# Fitting a two-helix minibinder to a STAS domain

The binder covers a mostly helical surface on its target, a STAS domain-containing protein from an unclassified Streptomyces. Nonpolar and polar side chains mingle along these helices, with an arginine toward one end of the site and aspartate-bearing loops toward the other.

Target sequence: MGEATWVRTLPDLDGTRVIVCSGELDTATAGPLREALKAAELDGVDKTVVDLASVTFADSSLLNTLVQAHRRQRLVVVGPYHPQLSRLFQVTGTDIFFDPMRD

Starting binder, 68 residues: NSITDEQLFVILARMIAVQEAYIEAAKASGNASPSRLRLLQKALDKIKRDHEEQKEEVRRLRRRSGQQ

In silico complex, binder last:
């Protein structure tokens, strides 16, 4: 059945903050991710990791959130990605930043 | 690998097109509530504002570098 949508921040390790996301992330559900990214930026962590391996759908609102965060902090986005996310990254040209292993 | 200002400008334009297509698909399905359509449009409006701001930033950088 459908997976629940949630965002969870893991305890910091060696200056790295990991934010794990699950489910469908769009304008209605991406708020917690935006809040977690803002908190990591304000806390001055050395690196922020956003784990999208359990995300099954994303719209341009999620992508814009990631793009803006990437320009404001050291951000690494990791998969493996659901095919819909891989396609979103490819069609927008963000795959070179968020899906480097595809190459 | 940093996103440059010119790359961001192009990325935002493509996001607008993707969000517009998503909104049209949601309307065509007949299953999108009015409140969901408003949220999708709000997201599109924010991306458009970000794109307009980035357009001006790229124009400013091109003037400084002498590029067209």
């Amino acid at each position: 059945m459908g997976e629940a949508t949630w965002v969870r921040t893991l305890p910091d390790l060696d200056g790295t903050r990991v934010i794990v996301c699950s489910g469908e992330l769009d304008t209605a559900t991406a708020g917690p991710l935006r809040e977690a990214l803002k908190a990591a930026e304000l806390d001055g962590v050395d690196k922020t990791v956003v784990d999208l391996a359990s995300v099954t759908f994303a719209d341009s609102s999620l992508l814009n959130t990631l793009v803006q965060a990437h320009r404001r902090q050291r951000l690494v986005v990791v998969g493996p990605y659901h095919p819909q996310l891989s396609r979103l990254f490819q069609v927008t040209g963000t795959d070179i930043f968020f899906d480097p292993m595809r190459d | 690998n940093s996103i440059t200002d010119e790359q961001l400008f192009v990325i935002l334009a493509r996001m607008i097109a993707v969000q517009e297509a998503y909104i049209e698909a949601a309307k065509a399905s007949g299953n999108a509530s009015p409140s969901r359509l408003r949220l999708l449009q709000k997201a599109l409006d924010k991306i458009k504002r970000d794109h307009e701001e980035q357009k001006e930033e790229v124009r400013r950088l091109r003037r400084r570098s002498g590029q067209q």

All structures here are computed, and every effect on binding is a prediction drawn from them, not a measurement. Each mutant is made from, and compared with, the best design so far, called the template. Target residues are labeled as such; all others belong to the binder.

## Along the binder's helices

The first substitution is Met15Glu, in helix 1. Met15 lies against target Ser60, Leu63, Asn64 and Val67, and its backbone hydrogen-bonds to that serine. Introducing glutamate greatly decreases the predicted affinity. No reliable bound arrangement emerges, plausibly because a charge is costly to bury in this partly nonpolar spot.

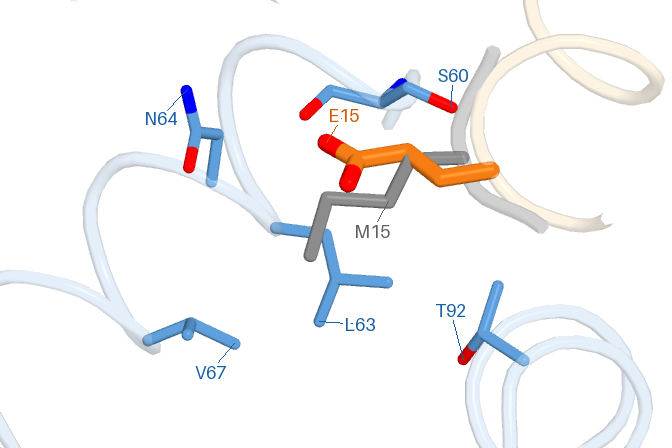
Met15Glu overlaid on the template's pose near target Ser60, Leu63 and Asn64, with the old side chain gray, the new one orange and target residues blue. Each close-up shows one of several predicted models, with close polar atoms joined by dashes; the text counts only contacts that most of the models share.

The next mutant combines Val18Ile with Arg36Lys, Leu39Met and Leu40Val in helix 2. Val18 grazes target Leu88 and its surroundings, Arg36 forms a salt bridge with target Asp26, Leu39 rests on target Ala28, and Leu40 brushes target Asp59. If these substitutions are made, binding is predicted to be poorer. The salt bridge survives, Ile18 settles against target Leu88 and Met39 reaches target Thr27, but Met15 loses target Val67. The contacts identify no single cause.

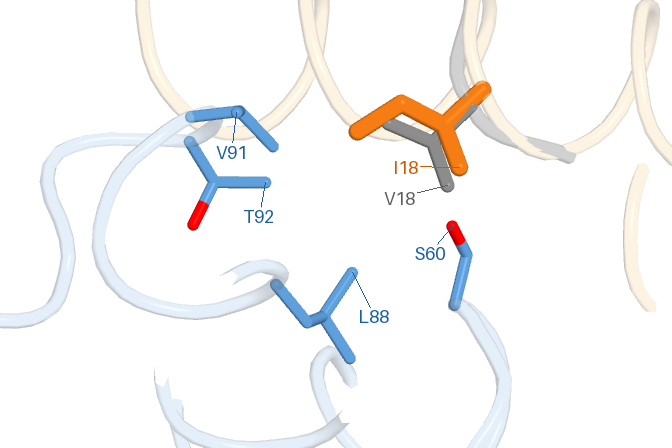
Val18Ile beside target Ser60, Leu88, Val91 and Thr92.

Leu12Thr changes a helix 1 residue that only skims target Asn64. In terms of predicted binding, it makes the binder inferior to the template. Thr12 has no lasting contact with the target. Threonine favors helices less than leucine does, so the cost may lie partly within the binder.

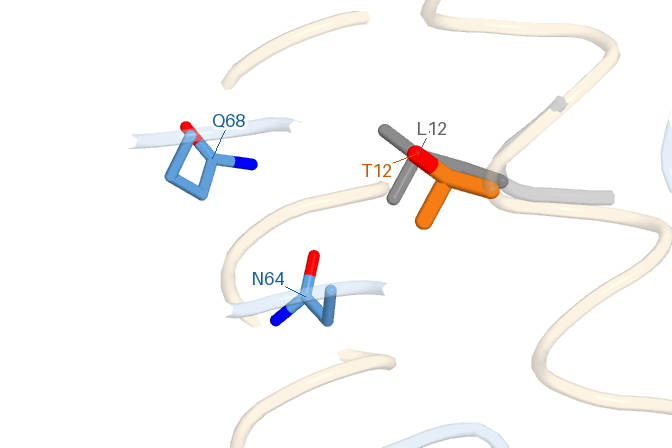
Leu12Thr near target Asn64 and Gln68.

Next door, Ile11Gln replaces a side chain that leans on target Thr94. With it, the binder is expected to bind less tightly. Gln11 still meets that threonine, and Leu8 even gains target Val67. The contacts do not explain the decline, though an amide may suit this location less than a hydrocarbon.

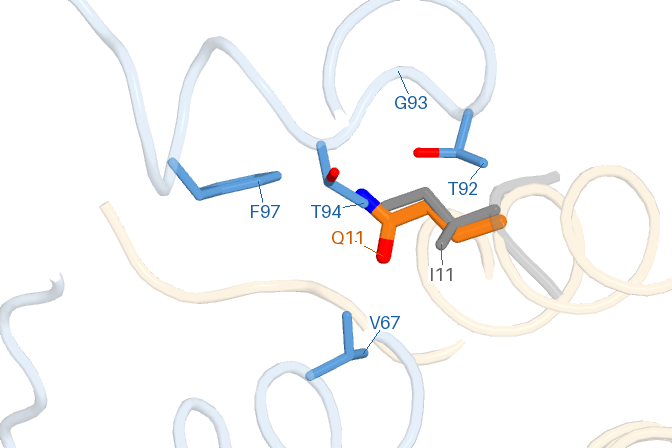
Ile11Gln among target Val67, Thr92, Thr94 and Phe97.

Ser2Leu and Thr4Ala, in the N-terminal loop, come with Ile47Asn and Asp50Thr in helix 2. Ser2 lightly touches target His70 and Phe97, and Thr4 target Arg71; Ile47 sits against target Ser60, and Asp50 hydrogen-bonds to target Asn64. Introducing all four sharply lowers the computed affinity. The binder cannot be placed with confidence. Disturbing both helix 2 contacts is a plausible cause, but neither change is tested alone.

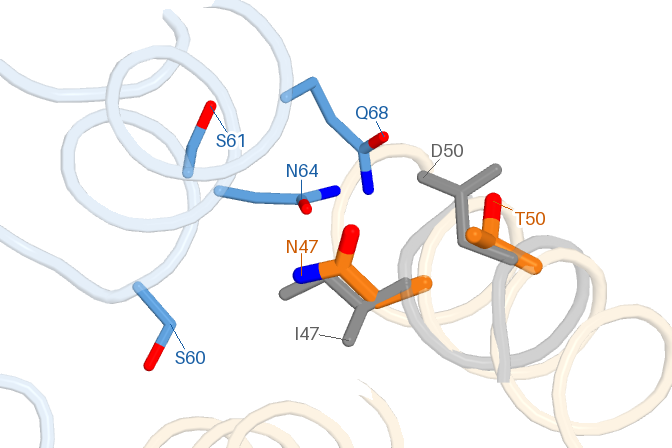
Ile47Asn and Asp50Thr overlaid on the template's pose near target Ser60 and Asn64.

## Around target Ser60 and Thr27

Met15Leu, still made on the starting design, revisits the methionine touching target Ser60, Leu63, Asn64 and Val67. If it is made, binding is expected to be better. Leu15 keeps the backbone hydrogen bond and trades target Val67 for target Thr92, although Gln19 loses its hydrogen bond to the backbone of target Ser60. Leucine probably fills the space well while having less flexibility to give up than methionine. This mutant becomes the template.

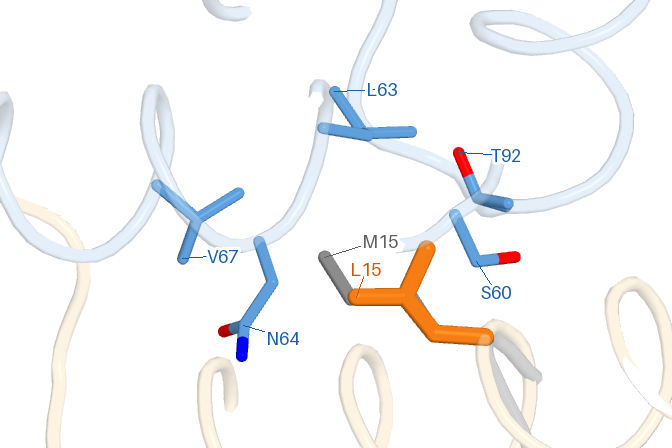
Met15Leu among target Ser60, Leu63, Asn64, Val67 and Thr92.

Arg14His, Leu15Met, Val18Ile and Ile47Leu follow together. Arg14 touches target Thr92 and hydrogen-bonds to its backbone, Leu15 spans target Ser60 to Thr92, Val18 grazes both, and Ile47 meets that serine. In terms of predicted binding, the combination is inferior to the template. His14 preserves the arginine's contacts, Ile18 engages target Leu88 and Val91, and Leu47 shifts to target Asn64, while Gln19 leaves target Ser60. Restoring methionine, which again misses target Thr92, probably contributes.

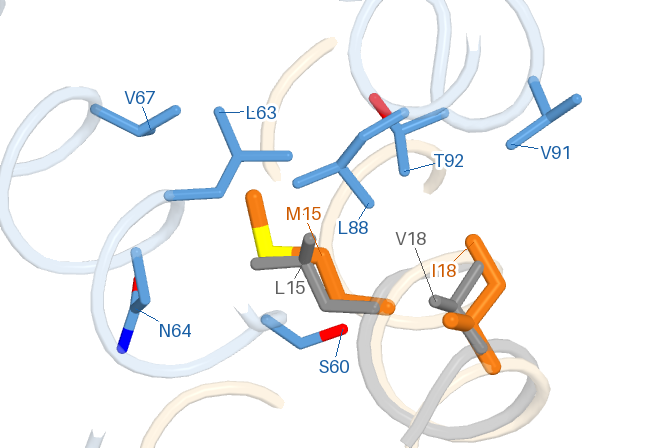
Leu15Met and Val18Ile facing target Ser60, Leu63, Leu88, Val91 and Thr92.

Ala43Gly removes a helix 2 methyl group that rests on target Thr27. With it, the binder is expected to bind more tightly. Gly43 only skims target Thr27 and Ser61, but Gln19 now hydrogen-bonds to target Asp59 and the backbone of target Ser60. Glycine usually costs helix stability, yet here the extra room may let the binder seat better. Gly43 joins Leu15 in the template.

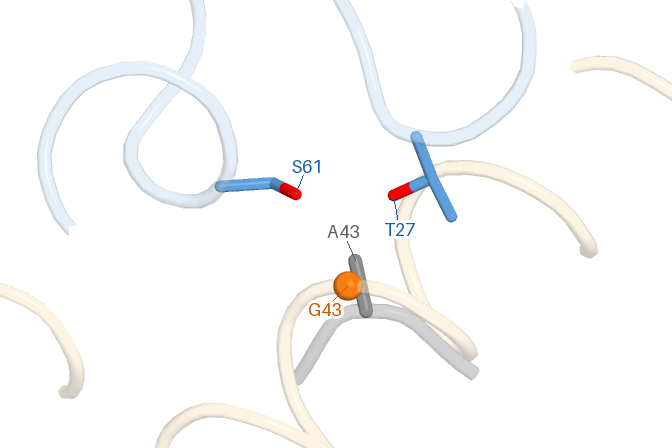
Ala43Gly beside target Thr27 and Ser61.

## The two ends of the interface

Ile3Leu, Tyr22Leu, Leu40Tyr and Ile47Arg span the site. Ile3 nestles among target Val67, His70, Arg71 and Phe97, Tyr22 lies on target Phe57, Leu40 brushes target Asp59, and Ile47 meets target Ser60 and Asn64. Introducing the set greatly reduces the predicted affinity. The binder adopts a different pose, with Leu3 on target Val49 and Val76, Leu22 on target Trp6, Tyr40 on target Thr56 and Arg47 paired with target Asp51. Altering several contacts at once may undo the original fit.

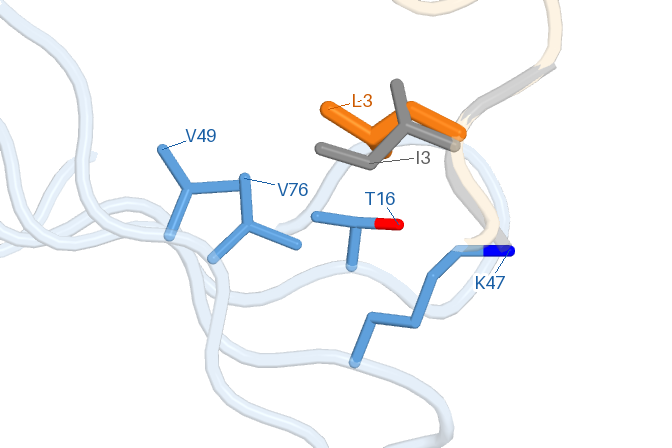
Ile3Leu near target Val49 and Val76, with the template overlaid on the new pose.

Another mutant carries Asp5Phe, Leu8Val, Leu12Val and Arg14Ser. Asp5 forms a salt bridge with target Arg71, which Leu8 also touches; Leu12 grazes target Asn64 and Gln68, and Arg14 rests on target Thr92. If these are made, binding is predicted to be far poorer. Phe5 and Val8 both contact target Arg71, but the salt bridge is gone, Ser14 hardly reaches the target, and Ile3 loses target Val67. The missing charge pair and two helix-disfavoring valines could each contribute.

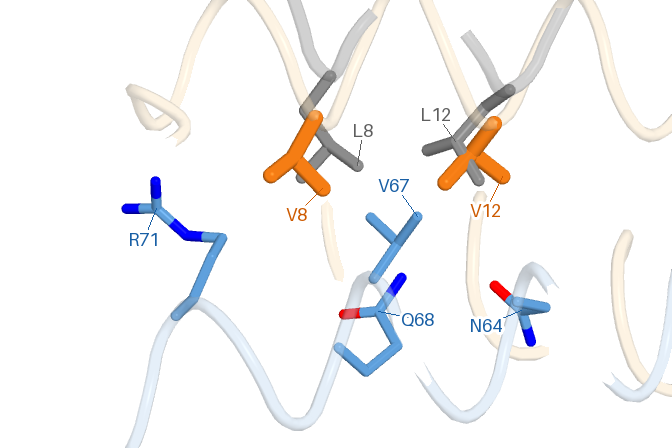
Leu8Val and Leu12Val opposite target Asn64, Val67, Gln68 and Arg71.

Leu8Tyr, Ala13Pro, Arg14Lys and Arg36Tyr also arrive together. Leu8 touches target Arg71, Ala13 has no stable target contact, Arg14 rests on target Thr92, and Arg36 pairs with target Asp26. In terms of modeled binding, this mutant is superior to the template. Tyr8 lies against target Val67 and Arg71 and hydrogen-bonds to target Asn64 and Gln68. Tyr36 hydrogen-bonds to target Asp26, Lys14 retains target Thr92, and Pro13 stays off the interface. Elsewhere, Gln7 reaches target Phe97, and new hydrogen bonds link Asp50 to target Gln68 and the Ile3 backbone to target His70.

Tyr8 is an attractive explanation, since a ring tipped with a hydroxyl suits a mixed surface. No mutant isolates it, however, and proline, normally a helix breaker, may simply be tolerated. All four substitutions enter the template.

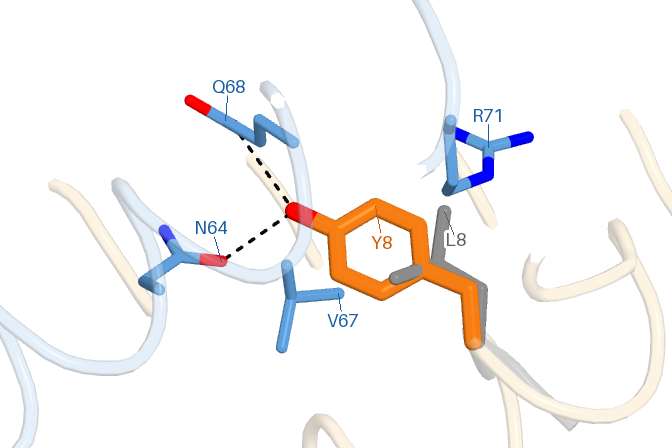
Leu8Tyr beside target Asn64, Val67, Gln68 and Arg71.

## The middle of helix 1

Leu15Ile puts an isomer in place of the leucine touching target Ser60, Leu63, Asn64 and Thr92. With it, the binder is expected to bind much less tightly. Ile15 keeps the backbone hydrogen bond but no longer fits against target Ser60 or Asn64. Despite some new contacts elsewhere, hydrogen bonds vanish from Tyr8 to target Asn64, Tyr36 to target Asp26 and Asp50 to target Gln68. Branching nearer the backbone may shift the way the whole binder sits.

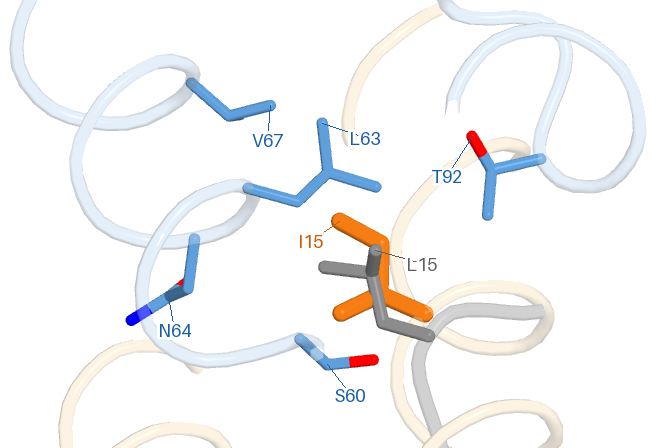
Leu15Ile among target Ser60, Leu63, Asn64 and Thr92.

Leu15Ile is then combined with Val18Thr, Gln19Glu and Gln54Phe. Near Leu15 and its partners, Val18 skims target Thr92, and Gln19 hydrogen-bonds to target Asp59 and Ser60; in helix 2, Gln54 grazes target Arg71. Introducing these greatly decreases the modeled affinity. Phe54 rests on target Arg71, but Asp5 loses its salt bridge there, and Glu19 sits near the like charge of target Asp59. Repulsion is plausible, although isoleucine alone already carries a large predicted cost.

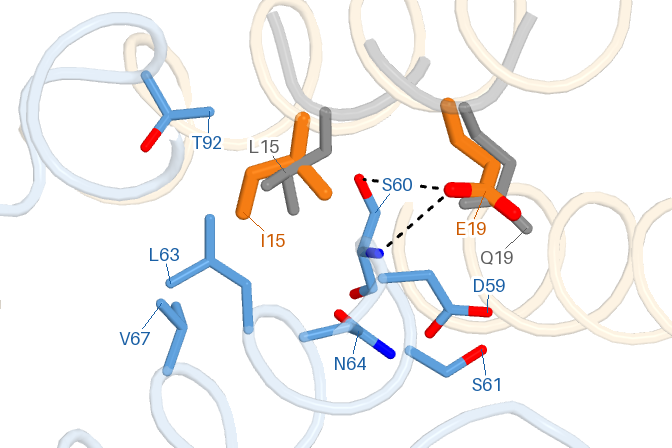
Leu15Ile and Gln19Glu near target Asp59, Ser60, Leu63 and Thr92.

Gln19Tyr changes only the glutamine bonded to target Asp59 and Ser60. If it is made, binding is expected to be far poorer. No convincing complex forms. The bulky ring probably cannot reproduce the amide's hydrogen bonds in the available space.

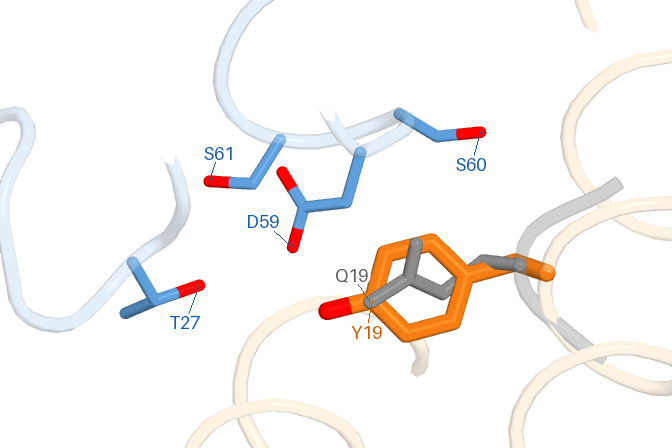
Gln19Tyr overlaid on the template's pose near target Thr27, Asp59 and Ser60.

Ser2Glu, Lys14Arg, Leu15Met and Gln19His make up the next mutant. Ser2 hydrogen-bonds to the backbone of target His70, Lys14 touches target Thr92, and Leu15 and Gln19 share target Ser60. As a binder, it is predicted to be far inferior to the template. Its placement is too uncertain to read contacts from. Earlier mutants cast suspicion on positions 15 and 19, without settling the matter.

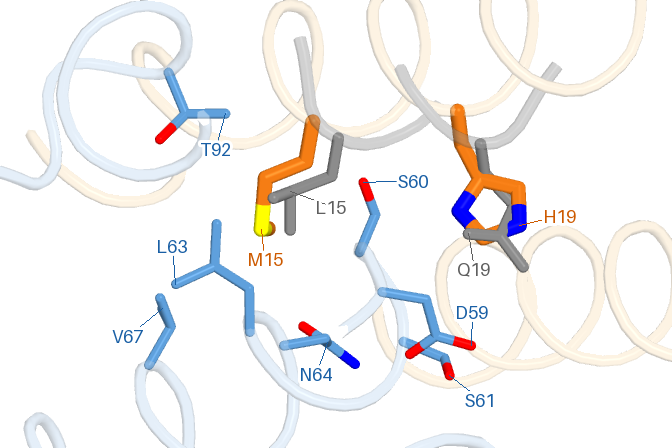
Leu15Met and Gln19His with target Asp59, Ser60, Leu63 and Asn64.

Leu15Arg replaces the leucine lying among target Ser60, Leu63, Asn64 and Thr92. With it, the binder is expected to bind far less tightly. No dependable pose is found. As with glutamate, the likely problem is a charge in a space suited to a nonpolar side chain.

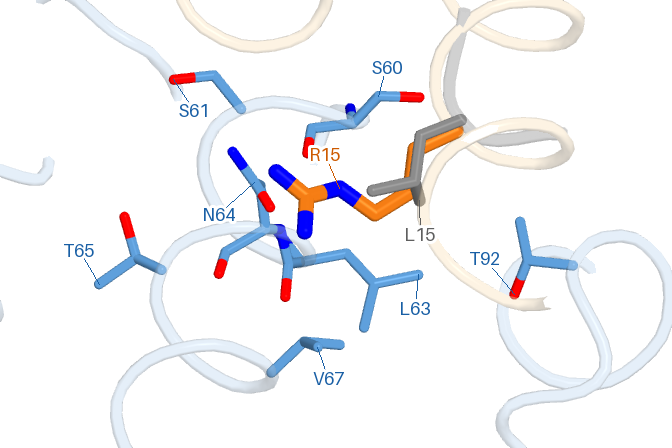
Leu15Arg overlaid on the template's pose near target Ser60, Leu63, Asn64 and Thr92.

## The interface as a whole

The best design carries Leu8Tyr, Ala13Pro, Arg14Lys, Met15Leu, Arg36Tyr and Ala43Gly. It is predicted to bind far better than the starting binder, through a confidently modeled interface.

Final sequence: NSITDEQYFVILPKLIAVQEAYIEAAKASGNASPSYLRLLQKGLDKIKRDHEEQKEEVRRLRRRSGQQ

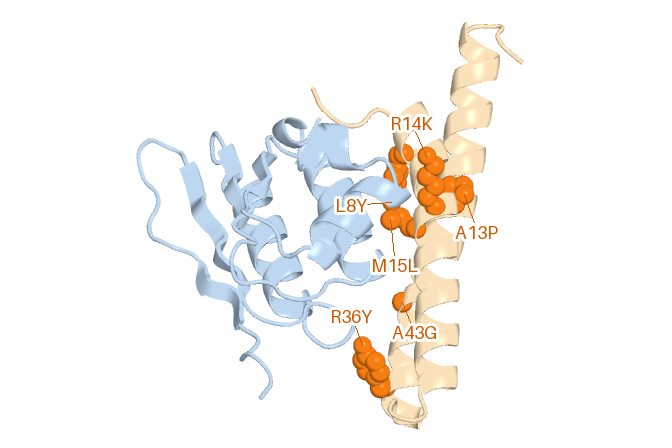
The final complex, with the target pale blue, the binder pale orange and side chains that differ from the start as orange spheres.

The predictions most clearly favor leucine at position 15, against target Leu63 and Thr92; glutamine at 19, hydrogen-bonding to target Asp59 and Ser60; and glycine at 43, beside target Thr27. They also prefer nonpolar Ile11 and Leu12 to the polar replacements tried.

Less certainly, because the evidence comes from combined substitutions, they favor nonpolar Ile3, acidic Asp5 and aromatic Tyr8 around target Arg71, a hydrogen-bond donor at 36 for target Asp26, and keeping Tyr22, Ile47 and Asp50. They argue against either charge or isoleucine at 15, against a bulky ring at 19, and probably against an acid facing target Asp59.